# Design review: a nanobody against a Nostoc winged helix-turn-helix protein

The starting design is a 118-residue nanobody (VHH) that cannot be placed on its target with any confidence. The target is an ArnR1-like winged helix-turn-helix domain-containing protein from an unclassified Nostoc, and the sequence shown may be a single domain of it. Every structure and outcome here comes from computer-predicted complexes, and none is measured.

Target sequence: MDFNQIEKVFDIASKLIQSSEENPKLTVYHLIYDNAGLGHVELEQTLVLLKESDLISFRAKVFNDLDPIYLTHKGLQKYLQLRQARE

Starting design: EVQLVESGGGVVQPGGSLRLSCAASGFTFSSYNMAWYRQAAGIERELIASIGPSGITMYVDSVKGRFTISRDNSENTMYLQMNSLRAEDTGLYYCARDEGILYPADYWGQGTLVTVSS

Predicted complex (target, then binder):
Amino acid sequence: MDFNQIEKVFDIASKLIQSSEENPKLTVYHLIYDNAGLGHVELEQTLVLLKESDLISFRAKVFNDLDPIYLTHKGLQKYLQLRQARE
Amino acid sequence: EVQLVESGGGVVQPGGSLRLSCAASGFTFSSYNMAWYRQAAGIERELIASIGPSGITMYVDSVKGRFTISRDNSENTMYLQMNSLRAEDTGLYYCARDEGILYPADYWGQGTLVTVSS
Repeated sequence: MDFNQIEKVFDIASKLIQSSEENPKLTVYHLIYDNAGLGHVELEQTLVLLKESDLISFRAKVFNDLDPIYLTHKGLQKYLQLRQARE
Repeated sequence: EVQLVESGGGVVQPGGSLRLSCAASGFTFSSYNMAWYRQAAGIERELIASIGPSGITMYVDSVKGRFTISRDNSENTMYLQMNSLRAEDTGLYYCARDEGILYPADYWGQGTLVTVSS
């Protein structure tokens, strides 16, 4: 697992969450999986690291296709910072 | 109060191995993401490996498969096992703490010098 993939997964998850019509905004595992280009083990480990860093939030230890995944306040700030740096 | 002390650097021939250690104090080591950086002469520090609180590891491509990061939370120590060393691995190796993946380090050690030369 490499650092470029961590940032890529965070960007994918953040974009999916921010495009959500839900309140609070969320995505689900299978949408991230469909966009990330990673195997399940690598993606699951990546999502755990993002949760441990307080960037995303979810309740399950074992992912299923419908478990909701949210941005934390810290995660939203980080996503906006990263988008601004790209522009 | 936060202290990070690296050790284990030295001179080694290409293809050789070294094991670096980082002794941490002044914070709850088990709760933090820890990382190794290296700095070659005339180049900015680069992140090379990171390990999360639960032990999940990450590497940059240039060291992947050659270096292994690990931690012992009971001893407040992080390690870097470096195998198959190359001349381009020469540099000052820093132990670092950060607030989480995707964040810059907030504390640094003084570094330990690794020289790979024949």

Numbering runs sequentially along each chain and follows no antibody scheme. Each mutant is made from, and compared with, the current lead, meaning the best design up to that point. Substitutions are always in the binder.

## 1. M58->A

M58->A, in CDR2, improves predicted affinity for the target. The methionine version has no dependable placement, whereas the mutant settles with A58 against target F3. A short side chain probably lets this stretch of the binder lie close to the aromatic ring. The mutant becomes the current lead.

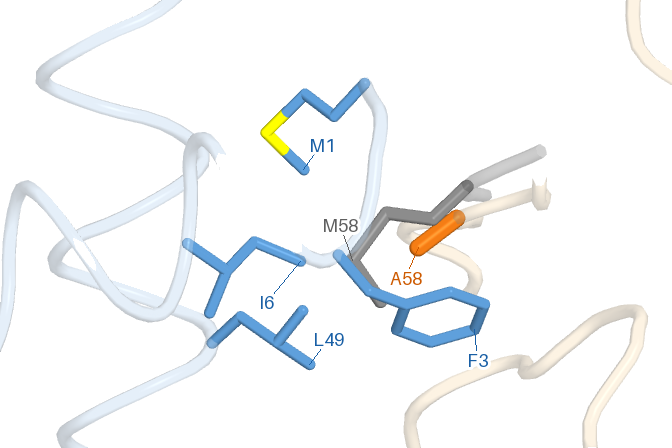
M58->A beside target M1, F3, I6 and L49, with the old side chain in gray, the new one in orange and target residues in blue. The close-ups each come from a single predicted structure, whose polar contacts are dashed; some don't hold up in repeat predictions, and the text doesn't count them.

## 2. I101->F

The way I see it, I101->F in CDR3 is a predicted loss for binding. I101 nestles against target F3, I6 and L49, and its backbone hydrogen-bonds to target S53. Phenylalanine keeps most of this but exchanges L49 for target E7, a charged and probably poorer partner for a nonpolar ring. Binder L102 gains contact with target K78, evidently without making up the difference. I101 stays.

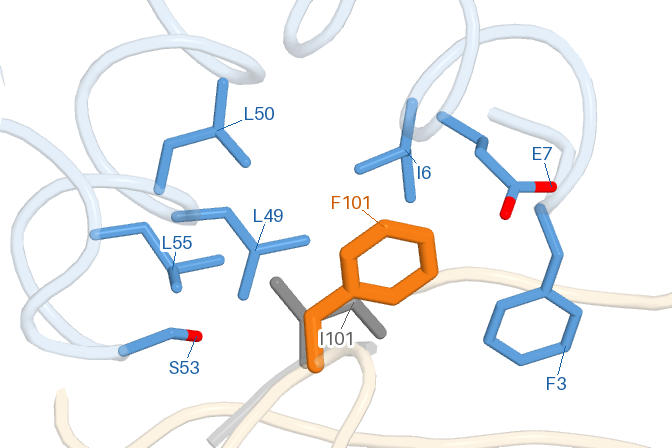
I101->F among target F3, I6, E7, L49 and S53.

## 3. L102->I

L102->I, in CDR3, leaves the nanobody a far weaker binder in the prediction. L102 lies against target I6, E7, F10 and L55, with a backbone hydrogen bond to target K78. With isoleucine, the binder's placement becomes uncertain. The two side chains are alike in size and hydrophobicity, so shape is the likely issue: isoleucine branches closer to the backbone.

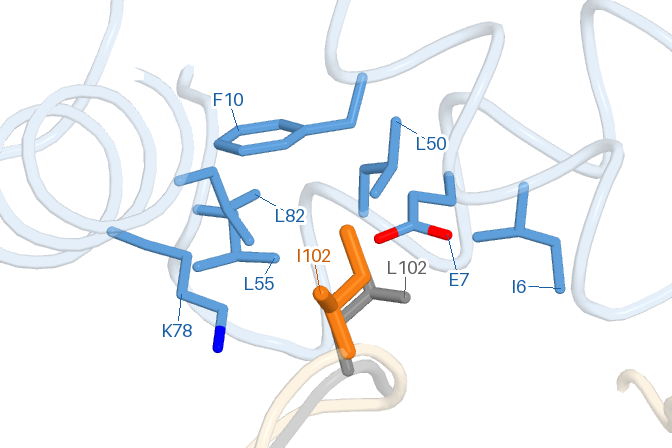
L102->I with target I6, E7, F10, L55 and K78.

## 4. I56->R and G100->S

Together, I56->R and G100->S sharply weaken predicted affinity. In the current lead, I56 of CDR2 rests on Q45, V48 and L49 of a target helix, while G100 of CDR3 only grazes target S53. The mutant yields no reliable complex. A charge on that largely nonpolar patch could be responsible, as could the loss of glycine's flexibility, and this pairing cannot separate them.

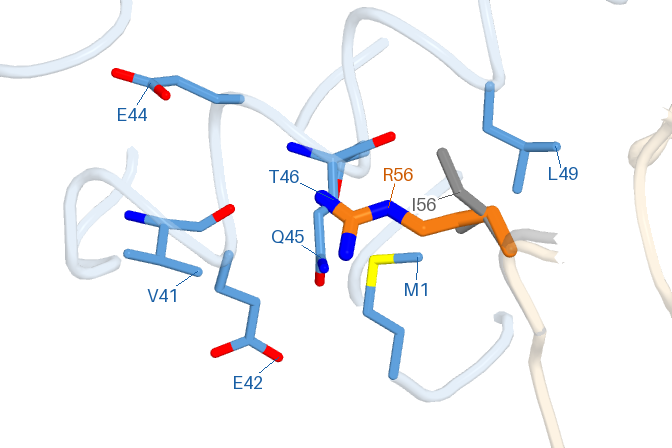
I56->R, with the mutant laid onto the earlier design's pose, near target E44, Q45, T46 and L49.

## 5. E99->D and L102->I

I read E99->D with L102->I, both in CDR3, as a large loss for predicted binding. E99, which aspartate shortens by one carbon, has only marginal contact with target S53 and K74, whereas L102 is well seated around target F10. The mutant cannot be docked convincingly. L102->I does the same alone, so this says little about aspartate at position 99.

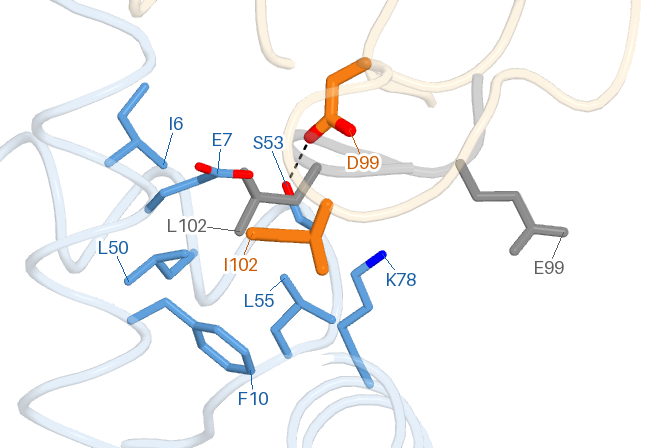
L102->I and E99->D with target I6, E7, F10, S53 and K78.

## 6. I101->L

I101->L is expected to leave the nanobody a much weaker binder. Isoleucine bridges target F3 and I6 on one helix and L49 on another, but with leucine no trustworthy arrangement emerges. Moving a single methyl branch is enough, which suggests that this hydrophobic site selects for shape as well.

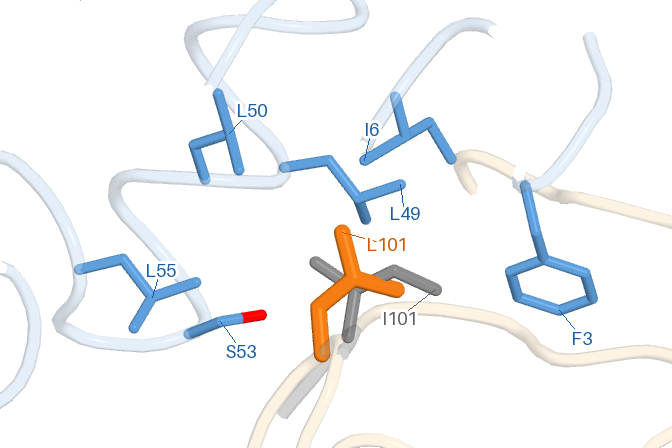
I101->L beside target F3, I6, L49 and S53.

## 7. P53->Y and Y59->V

The CDR2 pair P53->Y and Y59->V weakens predicted affinity. Y53 keeps proline's packing against target E52 and adds a backbone hydrogen bond to it, while V59 retains the main-chain hydrogen bond with target M1. Elsewhere, binder N33 and I101 gain contacts with target S53, and binder E99 with target K74. These additions do not explain the decline, and neither substitution is kept.

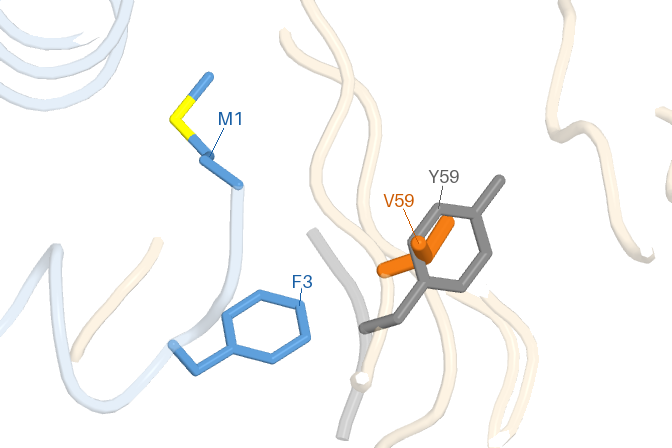
Y59->V next to target M1 and F3.

## 8. L102->S

As I see it, L102->S is a heavy loss for modelled binding. Leucine covers the mostly nonpolar surface of target I6, F10 and L55, and the serine mutant has no well-defined position on the target. A small hydroxyl side chain probably cannot fill the space that leucine fits. L102 stays.

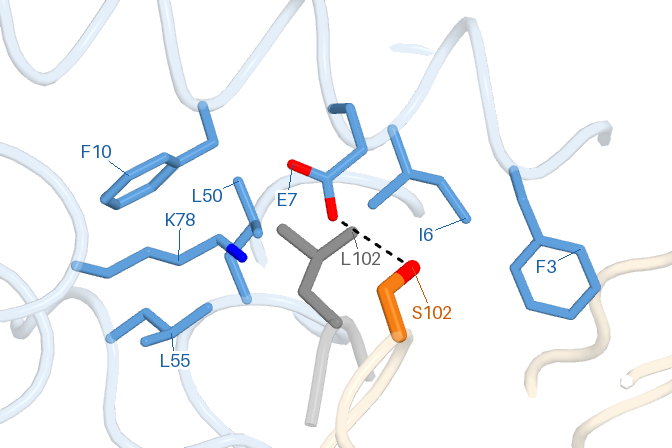
L102->S with target I6, E7, F10, L55 and K78.

## 9. Y59->R

Y59->R, in CDR2, leaves the nanobody a stronger binder by prediction. Tyrosine pairs with target M1 through a backbone-to-backbone hydrogen bond. Arginine preserves that bond and also reaches the M1 backbone with its side chain. This long hydrogen-bond donor plausibly helps secure the target's N-terminus. The mutant becomes the current lead, carrying A58 and R59.

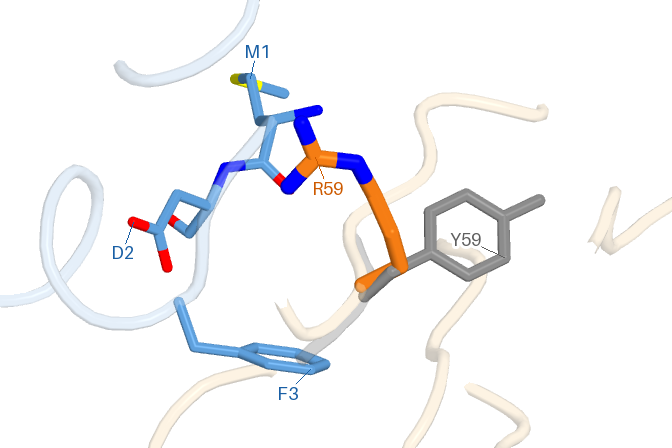
Y59->R beside target M1, D2 and F3.

## 10. A58->W and E99->Y

Combining A58->W with E99->Y greatly weakens predicted affinity. A58 sits against target F3, and E99 brushes target S53 and K74. With both enlarged to aromatics, the complex is no longer predicted with confidence. Crowding at F3 would agree with alanine's advantage over methionine, although tyrosine may contribute too.

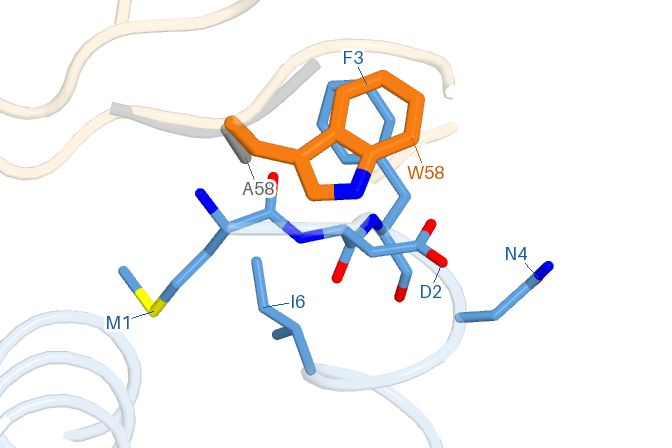
A58->W, with the mutant laid onto the earlier design's pose, near target M1, D2, F3, N4 and I6.

## 11. N33->F and P53->L

To my eye, N33->F with P53->L is a large gain for predicted binding. In CDR1, N33 hardly reaches target L49, whereas F33 lies against both L49 and target E52. In CDR2, L53 keeps the packing on E52 and adds a backbone hydrogen bond to it, plausibly because leucine has the amide hydrogen that proline lacks. Binder L102 loses contact with target L55.

Broader coverage of this target helix is the likely benefit, though neither substitution can be credited alone. Both join A58 and R59 in the current lead.

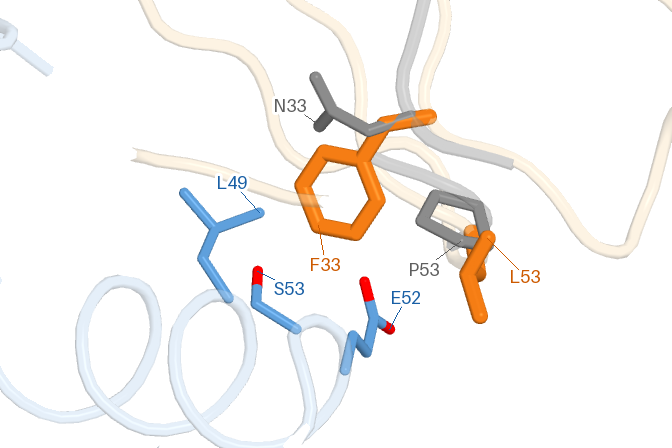
N33->F and P53->L with target L49, E52 and S53.

## 12. A58->M

A58->M, which restores the starting residue, leaves a weaker predicted binder. A58 now touches target M1 and F3. Methionine gives up M1 and extends past F3 to target I6 and L49, while binder I101 gains target L50. The longer side chain may intrude on the patch that I101 already occupies. A58 is retained.

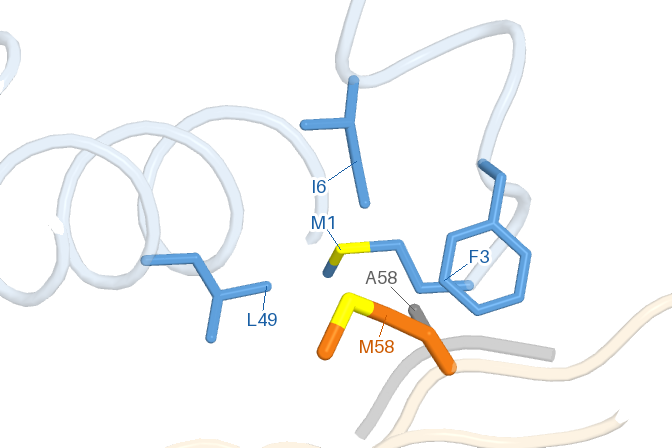
A58->M among target M1, F3, I6 and L49.

## 13. L53->Y and I56->S

L53->Y and I56->S together cut predicted affinity steeply. Y53 still lies against target E52, but its hydrogen bond now runs from its side chain to the E52 backbone. S56 keeps target L49 and lets go of Q45 and V48. Binder S54 also loses its backbone bond to E52, and A58 its contact with target M1, though I101 gains target L50. CDR2 appears to loosen as a whole, and either substitution could be involved.

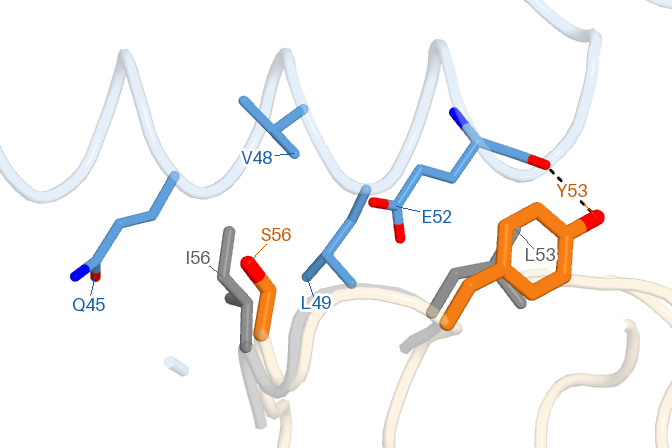
I56->S and L53->Y with target Q45, V48, L49 and E52.

## 14. I101->F

My reading is that I101->F, made in the current lead, is again a loss for predicted binding. The ring trades target L49 for E7 while keeping target F3, I6 and the backbone bond to S53. Binder L102 picks up target L55 and K78. The same trade in two backgrounds suggests that isoleucine's fit across to L49 matters.

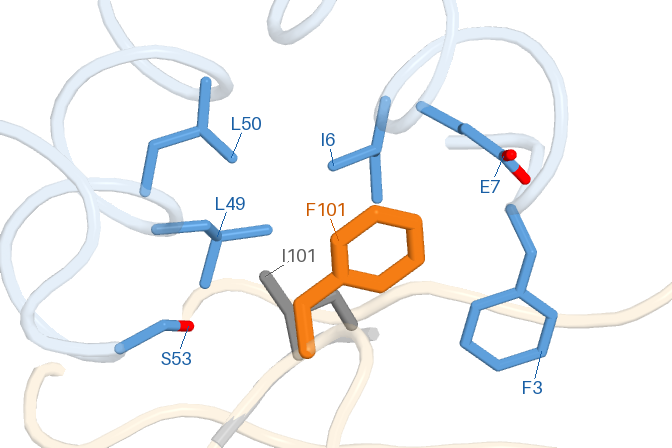
I101->F beside target F3, I6, E7, L49 and S53.

## 15. G52->K

G52->K, in CDR2, leaves the nanobody a far weaker binder as modelled. Glycine lies just within reach of target L49 and E52, and the lysine mutant finds no convincing placement. Although lysine could in principle pair with the glutamate, there is probably too little room for it, or the loop needs glycine's backbone freedom. G52 stays.

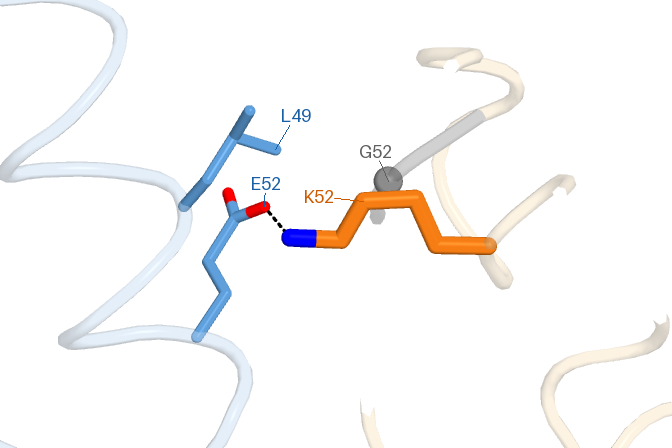
G52->K next to target L49 and E52.

## 16. L53->F and T57->L

L53->F with T57->L, both in CDR2, weakens predicted affinity by a wide margin. F53 keeps leucine's packing and backbone hydrogen bond with target E52, and L57 skims target M1 just as threonine does. Binder I101 adds target L50. The contacts offer no explanation for so large a drop, and neither substitution is carried forward.

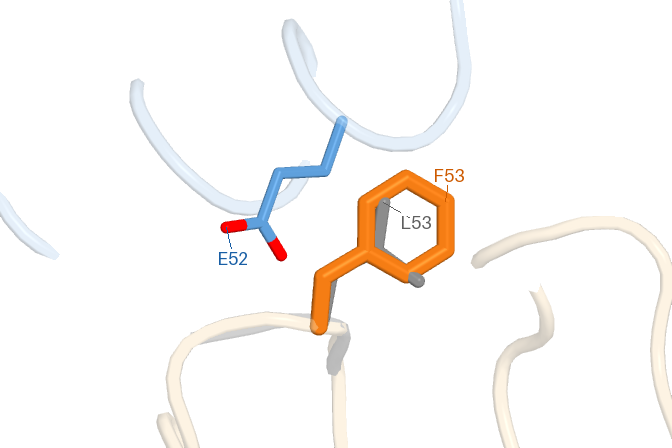
L53->F beside target E52.

## 17. I101->Y

I take I101->Y to be a major loss for computed binding. Like phenylalanine, tyrosine leaves target L49 for E7 while holding target F3, I6 and S53. It also hydrogen-bonds to the backbone of F3 and E7. Its neighbors change partners: binder L102 loses E7 and gains target L55 and K78, and binder Y103 loses K78. The new hydrogen bonds apparently cannot repay the cost of a bulky, polar-tipped ring in a hydrophobic site.

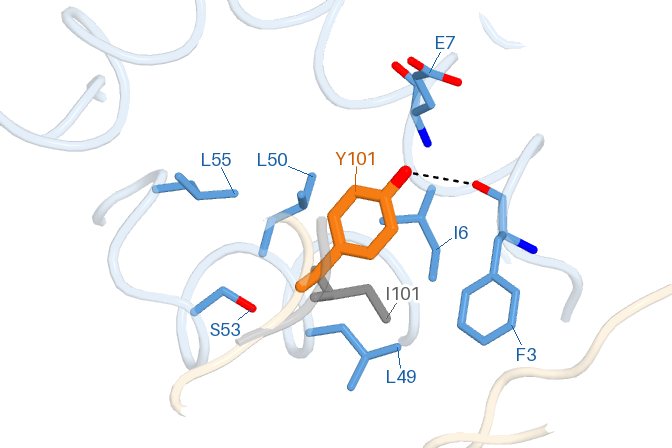
I101->Y among target F3, I6, E7, L49 and S53.

## 18. L102->I

L102->I, made in the current lead, leaves a weaker binder in the prediction. Leucine here contacts target E7 and F10 and bonds through its backbone to target K78. Isoleucine lies against target F10, L55 and K78, but loses E7 and the hydrogen bond. The complex stays well defined this time, perhaps because the improved CDR1 and CDR2 support a less well-fitting CDR3.

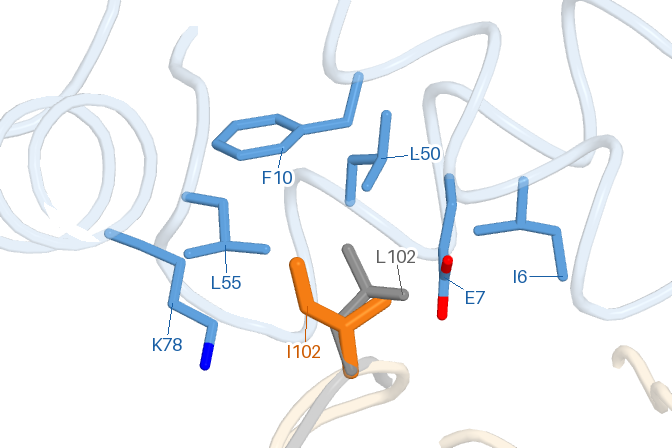
L102->I with target E7, F10, L55 and K78.

## 19. I56->R

On its own, I56->R severely weakens predicted affinity. Arginine touches the same target residues as isoleucine, Q45, V48 and L49, while binder A58 loses target M1. With the partners at position 56 unchanged, chemistry is the likely cause: a flexible, charged side chain is a poor cover for valine and leucine. I56 stays.

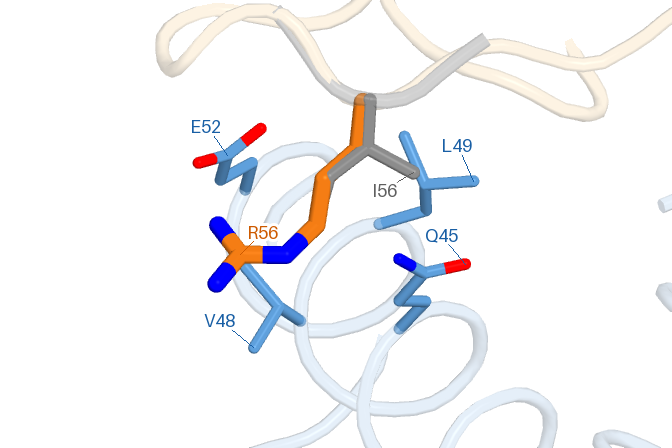
I56->R beside target Q45, V48, L49 and E52.

## The best design and what the target favors

The best design overall is mutant 11, which carries N33->F, P53->L, M58->A and Y59->R. It ranks far above the start in predicted binding, and its interface is modelled with confidence.

Final design: EVQLVESGGGVVQPGGSLRLSCAASGFTFSSYFMAWYRQAAGIERELIASIGLSGITARVDSVKGRFTISRDNSENTMYLQMNSLRAEDTGLYYCARDEGILYPADYWGQGTLVTVSS

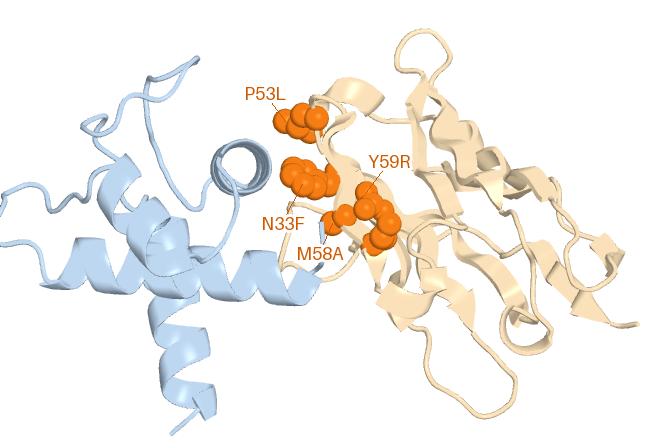
The whole final complex, with the target in pale blue, the binder in pale orange and side chains that differ from the start as orange spheres.

The predictions favor closely fitted hydrophobic side chains over the target helices bearing F3, I6 and F10, and V48 and L49. In CDR3, that means isoleucine at 101 to span target F3, I6 and L49, and leucine at 102 against target E7 and F10. Their backbones hydrogen-bond to target S53 and K78 respectively, and binder Y103 covers target L55 and K78.

Along the target helix from Q45 to E52, the predictions favor isoleucine at binder position 56, glycine at 52, and the pairing of F33 with L53. Binder L53 and S54 supply hydrogen bonds to target E52. At the target's N-terminus, the preference is for a small residue at binder position 58 and arginine at 59, whose backbone pairs with target M1. Binder L47, S50 and V60 complete the packing around target F3. Framework D61 lies near the like-charged target D2, a possible repulsion that no mutant tests.

The predictions disfavor aromatics or leucine at binder position 101, isoleucine or serine at 102, arginine at 56, lysine at 52 and bulk at 58. Aromatics at 53 appear only in lower-ranked double mutants, so their own effect is unresolved. Several mutants gain contacts and still rank lower, so side-chain shape and polarity look like better guides here than added contact alone.